# Reading a nanobody interface, mutation by mutation

The surface this nanobody covers is a patch of β-strands and neighbouring loops, part greasy and part polar, on a Corynebacterium protease inhibitor I42 family protein, possibly one domain of it. Every structure and binding effect described here is predicted, and none is measured.

Target: MLMFRALSVPPPQSLSISEIEEPIVLKPEESVRIGVGWHNLSAGTWYALTEVPSPDIVEVEEVNEDPLDPSIDGAGGNTYLVVTALAPGEGTIRVADCFRQMPDVTGICHDDDGPRPTYTVDIVVKEG

Starting nanobody: EVQLAESGGGLVEPGGSLRLSCAASGRTSSIKIMGWGRQAPGKQRELVATISNDGDTSYVDSVKGRFTISRDNAKNTVYLQMNSLKPEDTAVYYCNAWVPLSARGLLLSWGQGTQVTVSS

Numbering runs sequentially along each chain, without an antibody scheme. Mutations are always in the binder, and the starting design is the first running best.

## p.Arg104Ser/p.Gly105Ser

In CDR3, Arg104 packs against target His39 and Tyr47 and hydrogen-bonds to Asn64 and Thr79, while the Gly105 backbone bonds to target Glu62. What happens with serine at both?

Result: Computed binding goes down, and no reliable pose emerges. Serine probably lacks the reach to replace arginine, though either mutation could be responsible.

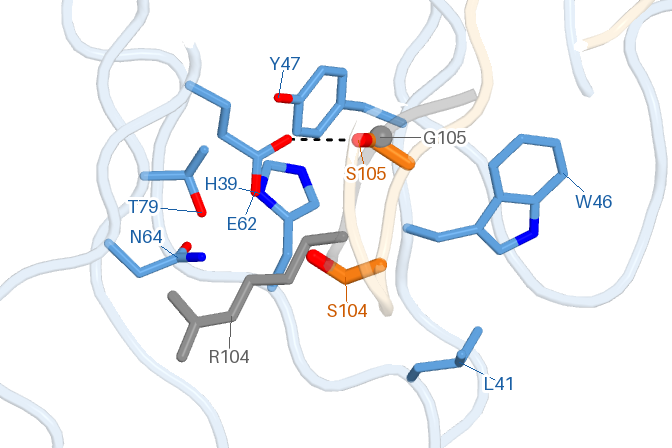
Close-up of p.Arg104Ser/p.Gly105Ser near target His39, Tyr47 and Glu62, with old side chains gray, new ones orange and target residues blue. Only one of the repeated predictions is pictured each time, with dashes for its possible hydrogen bonds; only those that persist from model to model count as bonds in the text.

## p.Leu106Lys

Leu106 rests on target Trp46, and its backbone pairs with target Tyr47 and Leu49. How does lysine fare here?

Result: Predicted binding is weaker, with the placement uncertain. A charge is probably unwelcome on this nonpolar surface.

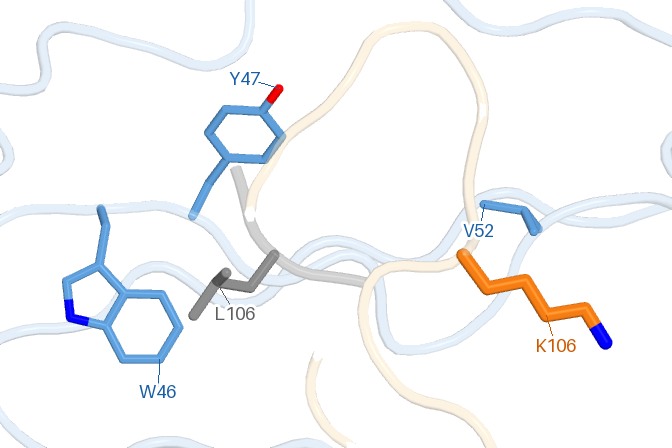
p.Leu106Lys, overlaid on the earlier pose, beside target Trp46 and Tyr47.

## p.Trp98His/p.Leu101Val

Trp98 covers target Ala48, Thr50, Met102 and Pro103; Leu101 only grazes target Tyr47, Leu49, Val60, Glu62 and Leu81. What if both shrink?

Result: The variant comes out behind in the prediction, without a dependable pose. Lost nonpolar surface at either site could explain it.

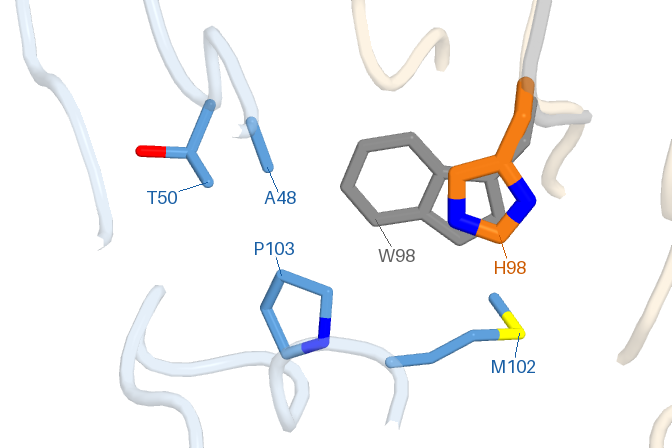
p.Trp98His, overlaid on the earlier pose, against target Ala48, Thr50, Met102 and Pro103.

## p.Leu101Gly/p.Arg104Ala

Leu101 makes light contact, whereas Arg104 ties together target His39, Asn64 and Thr79. What follows from trimming both?

Result: This is predicted to destabilize the complex, and the docking is unclear. Alanine has no side-chain hydrogen bonds to offer, and glycine may loosen the loop.

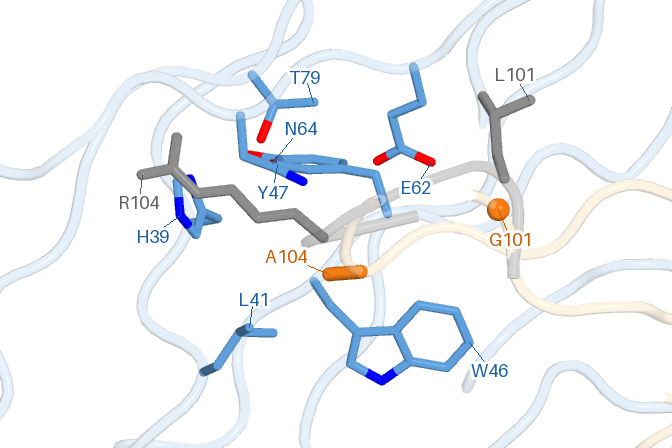
p.Leu101Gly/p.Arg104Ala with target His39, Tyr47, Glu62 and Asn64.

## p.Leu101Tyr/p.Leu106Pro

Leu101 skims target Val60, and the Leu106 backbone pairs with the target strand. What do tyrosine and proline do?

Result: Computed binding falls, and no pose is convincing. Proline has no backbone NH and plausibly disrupts the pairing, so tyrosine cannot be judged separately.

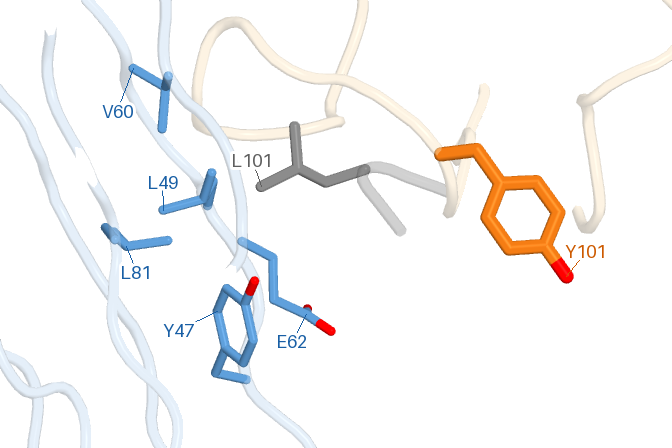
p.Leu101Tyr, overlaid on the earlier pose, near target Tyr47, Leu49 and Val60.

## p.Leu101Asn/p.Gly105Arg

Leu101 borders target Leu49 and Leu81, and Gly105 bonds to the acidic target Glu62. How do two polar replacements fare?

Result: The pair comes out behind in the prediction, its position unresolved. Asparagine may suit its greasy neighbours poorly, or arginine may crowd the loop.

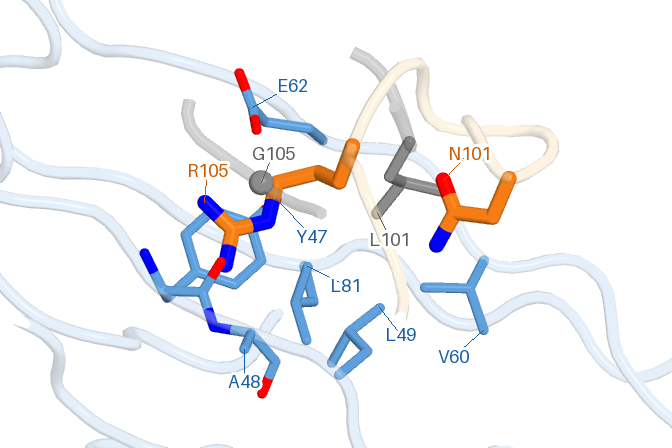
p.Leu101Asn/p.Gly105Arg, overlaid on the earlier pose, near target Tyr47, Leu49 and Glu62.

## p.Gly105Ser

Gly105 meets target Glu62 through its backbone. What does serine do on its own?

Result: Predicted binding weakens, again without a trustworthy pose. The loop may need glycine's tiny size or its unusual backbone angles.

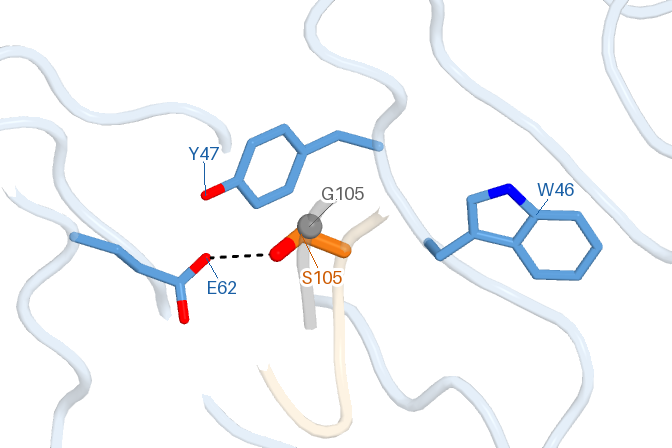
p.Gly105Ser beside target Trp46, Tyr47 and Glu62.

## p.Leu101Ala/p.Arg104Met

Leu101 brushes target Leu49, while Arg104 both packs and hydrogen-bonds at target Asn64. What about alanine and methionine?

Result: Computed binding drops, leaving the arrangement in doubt. Methionine keeps length but little hydrogen-bonding ability, and alanine gives up surface; either may matter.

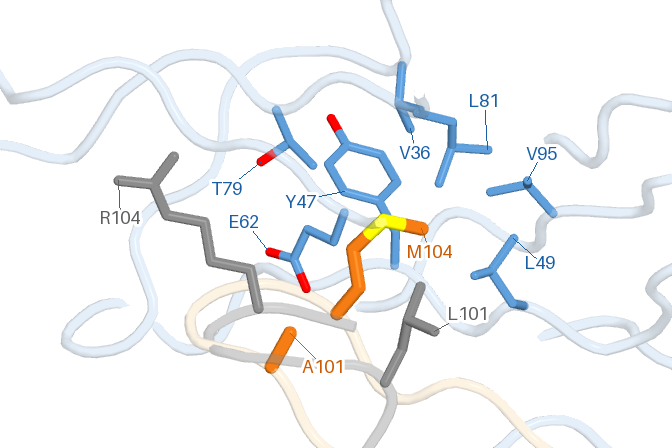
p.Leu101Ala/p.Arg104Met with target Tyr47, Leu49, Glu62 and Thr79.

## p.Leu101Trp

Leu101 sits loosely by target Tyr47, Leu49, Val60, Glu62 and Leu81. What does tryptophan change?

Result: It is predicted to stabilize the complex and becomes the running best. Trp101 packs against all five, plus target Glu61, apparently filling space that leucine leaves empty. Binder Ser102 gains a hydrogen bond to target Tyr47, while Gly105 loses its bond to Glu62.

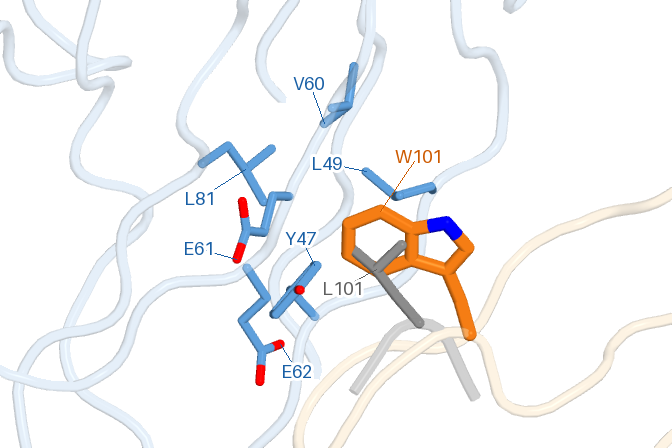
p.Leu101Trp among target Tyr47, Leu49, Val60, Glu62 and Leu81.

## p.Ser58Leu/p.Trp101Val

Ser58 in CDR2 lightly touches target Val105, and Trp101 lies against target Tyr47, Leu49 and Val60. What if one grows and the other shrinks?

Result: Predicted binding is much weaker, with no credible pose. Losing the tryptophan's packing is the likely cause, although Leu58 is not tested alone.

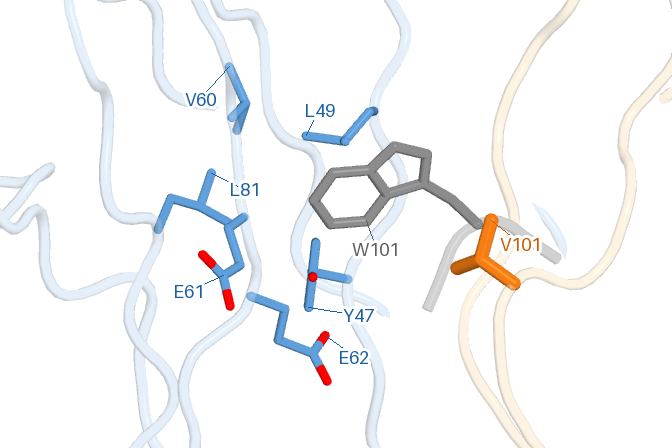
p.Trp101Val, overlaid on the earlier pose, near target Tyr47, Leu49 and Val60.

## p.Gly105Glu/p.Leu106Val

Gly105 now just skims target Tyr47 and Glu62; Leu106 contacts target Trp46, Ala48 and Met102. How do glutamate and valine fare?

Result: Computed binding goes down sharply, and the placement is unreliable. Glutamate may crowd the loop or repel target Glu62, and valine offers less reach.

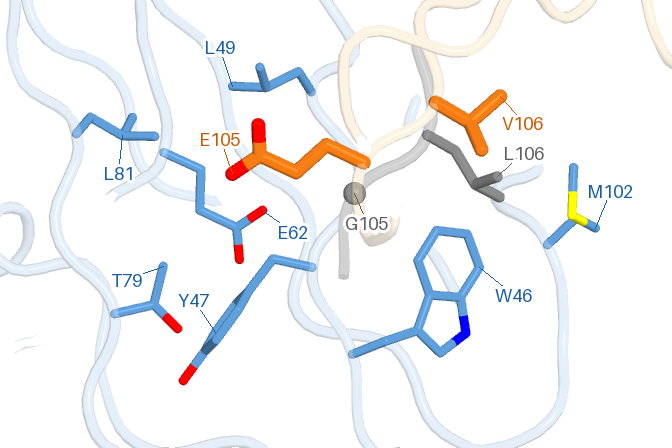
p.Gly105Glu/p.Leu106Val with target Trp46, Glu62 and Met102.

## p.Trp98Gly/p.Gly105Asn

Trp98 spans target Ala48 to Thr50, Met102 and Pro103, while Gly105 lies near target Tyr47. What happens when one side chain goes and another arrives?

Result: The variant comes out far behind in the prediction, with no settled pose. Removing the ring probably leaves a gap, and asparagine may strain the loop.

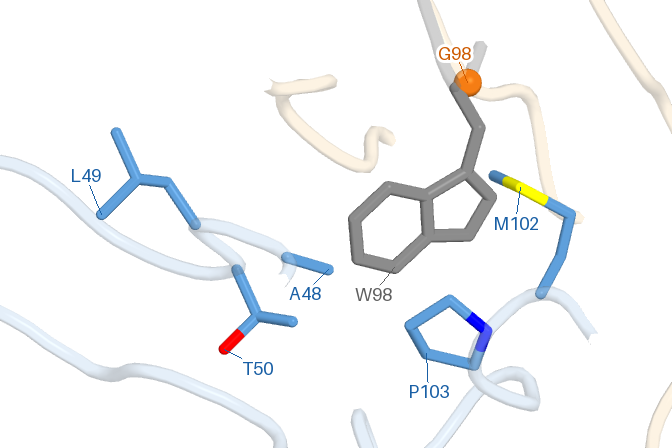
p.Trp98Gly facing target Ala48, Thr50, Met102 and Pro103.

## p.Lys32Ile/p.Leu106Trp

Lys32 in CDR1 and Leu106 both touch target Met102, and Leu106 also meets target Trp46. What do isoleucine and tryptophan bring?

Result: Computed binding goes up, and both join the running best. Each keeps the Met102 contact, and Trp106 retains its Trp46 packing and strand pairing; binder Val60 leaves target Val105. More nonpolar surface around Met102 may help, but the credit cannot be divided.

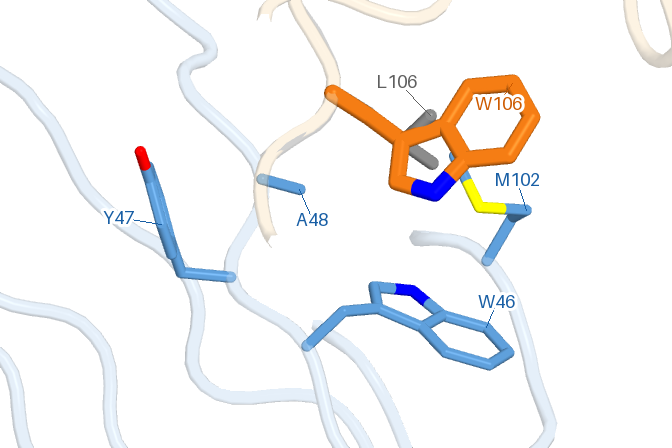
p.Leu106Trp beside target Trp46, Ala48 and Met102.

## p.Ser102Ala/p.Ala103Gln

Ser102 hydrogen-bonds to target Tyr47 and Glu62, and the Ala103 backbone also bonds to Glu62. What if the polar side chain moves one place along?

Result: Predicted binding is stronger, making this the running best. Ala102 still packs against target Glu62 but loses both hydrogen bonds, and Gln103 keeps the backbone bond. These contacts do not explain the gain.

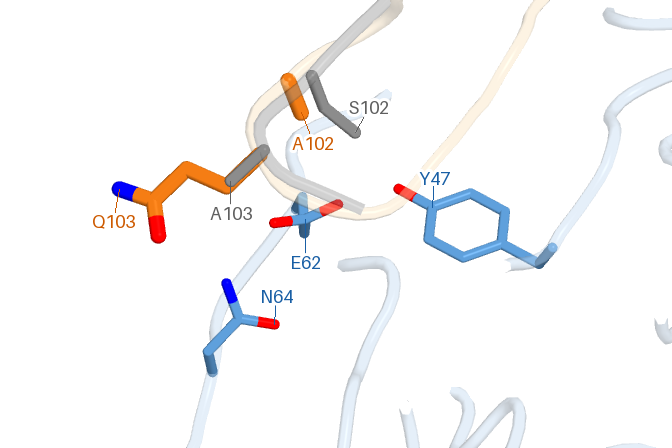
p.Ser102Ala/p.Ala103Gln near target Tyr47, Glu62 and Asn64.

## p.Ile32Val/p.Arg104Ile/p.Leu108Asp

Ile32 touches target Met102, Arg104 bonds to target Asn64 and Thr79, and Leu108 pairs with target Leu49 while resting on Thr50. How does this triple change fare?

Result: It is predicted to destabilize the complex greatly, and the docking is uncertain. Isoleucine forfeits side-chain hydrogen bonds and aspartate puts charge into a packing contact, but neither is isolated.

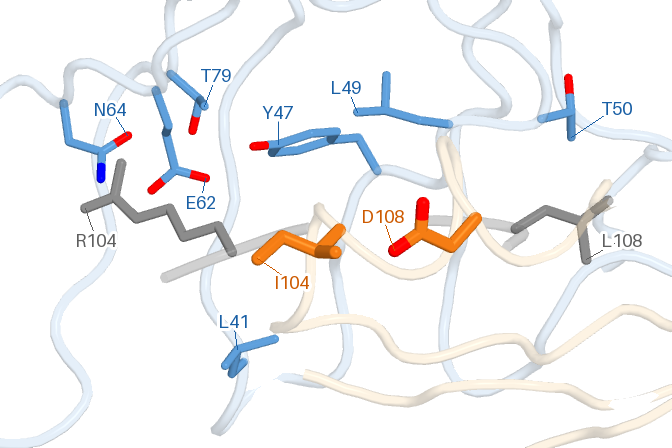
p.Arg104Ile/p.Leu108Asp, overlaid on the earlier pose, near target Leu49, Thr50 and Asn64.

## p.Arg104Lys/p.Leu107Ser

Arg104 reaches target Asn64, Thr79 and the Gly77 and Asn78 backbone; Leu107 lies on target Leu49 and Val52. What do lysine and serine do?

Result: Computed binding declines. Lys104 trades those hydrogen bonds for one to the target His39 backbone. Ser107 hardly reaches target Leu49, and binder Leu108 loses its backbone pairing, so a frayed strand may be responsible.

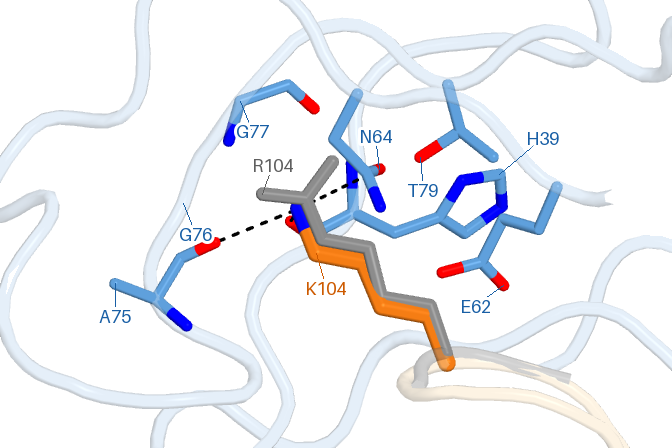
p.Arg104Lys with target His39, Glu62, Asn64 and Thr79.

## p.Thr50Met/p.Arg104His/p.Trp106Phe

Binder Thr50 in CDR2 touches target Val105, Arg104 bonds to target Asn64 and Thr79, and Trp106 covers target Trp46, Ala48 and Met102. What about methionine, histidine and phenylalanine?

Result: The variant comes out ahead in the prediction, and all three are kept. Met50 adds contact with target Asp104. His104 gives up Thr79 but hydrogen-bonds to target Glu62, Asn64 and the His39 backbone. Phe106 loses target Ala48 and gains Leu41. Any of these may contribute.

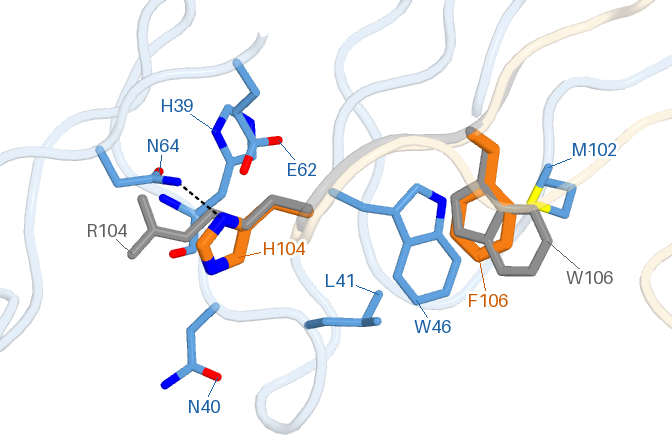
p.Arg104His/p.Trp106Phe among target His39, Leu41, Trp46, Glu62 and Asn64.

## What this target wants

The best design overall carries p.Lys32Ile/p.Thr50Met/p.Leu101Trp/p.Ser102Ala/p.Ala103Gln/p.Arg104His/p.Leu106Phe. Its predicted binding is much stronger than the starting design's, and its interface is modelled with confidence.

Final nanobody: EVQLAESGGGLVEPGGSLRLSCAASGRTSSIIIMGWGRQAPGKQRELVAMISNDGDTSYVDSVKGRFTISRDNAKNTVYLQMNSLKPEDTAVYYCNAWVPWAQHGFLLSWGQGTQVTVSS

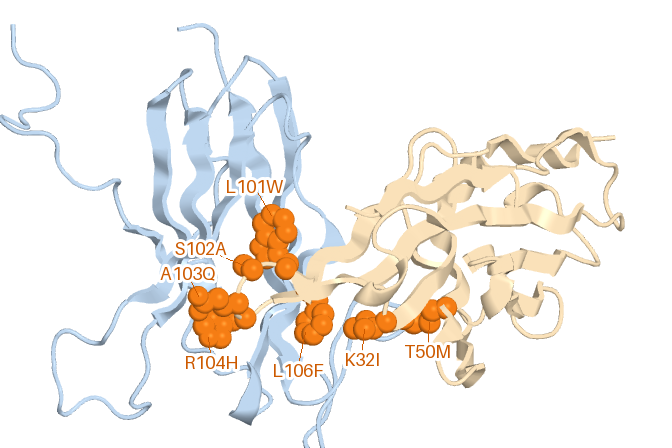
The whole final complex, with the target pale blue, the binder pale orange and side chains that differ from the start as orange spheres.

The predictions favor a CDR3 whose backbone, at 104, 106 and 108, pairs with target Tyr47 and Leu49. Around that pairing they favor large nonpolar side chains: Trp98 over target Met102 and Pro103, Trp101 against target Tyr47, Leu49 and Val60, an aromatic ring at 106 beside target Trp46, and leucines at 107 and 108. Binder Ile33 and Met50 add packing on the target loop holding Met102 and Val105.

Binder position 104 appears to need a side chain that both packs and forms several hydrogen bonds near target Asn64, as histidine and arginine do. Position 105 does best as glycine.

The predictions argue against charge or proline at 106, smaller residues at 98 or 101, small or purely nonpolar ones at 104, and polar ones at 107 or 108. Most of these warnings come from combined mutations, so each is tentative.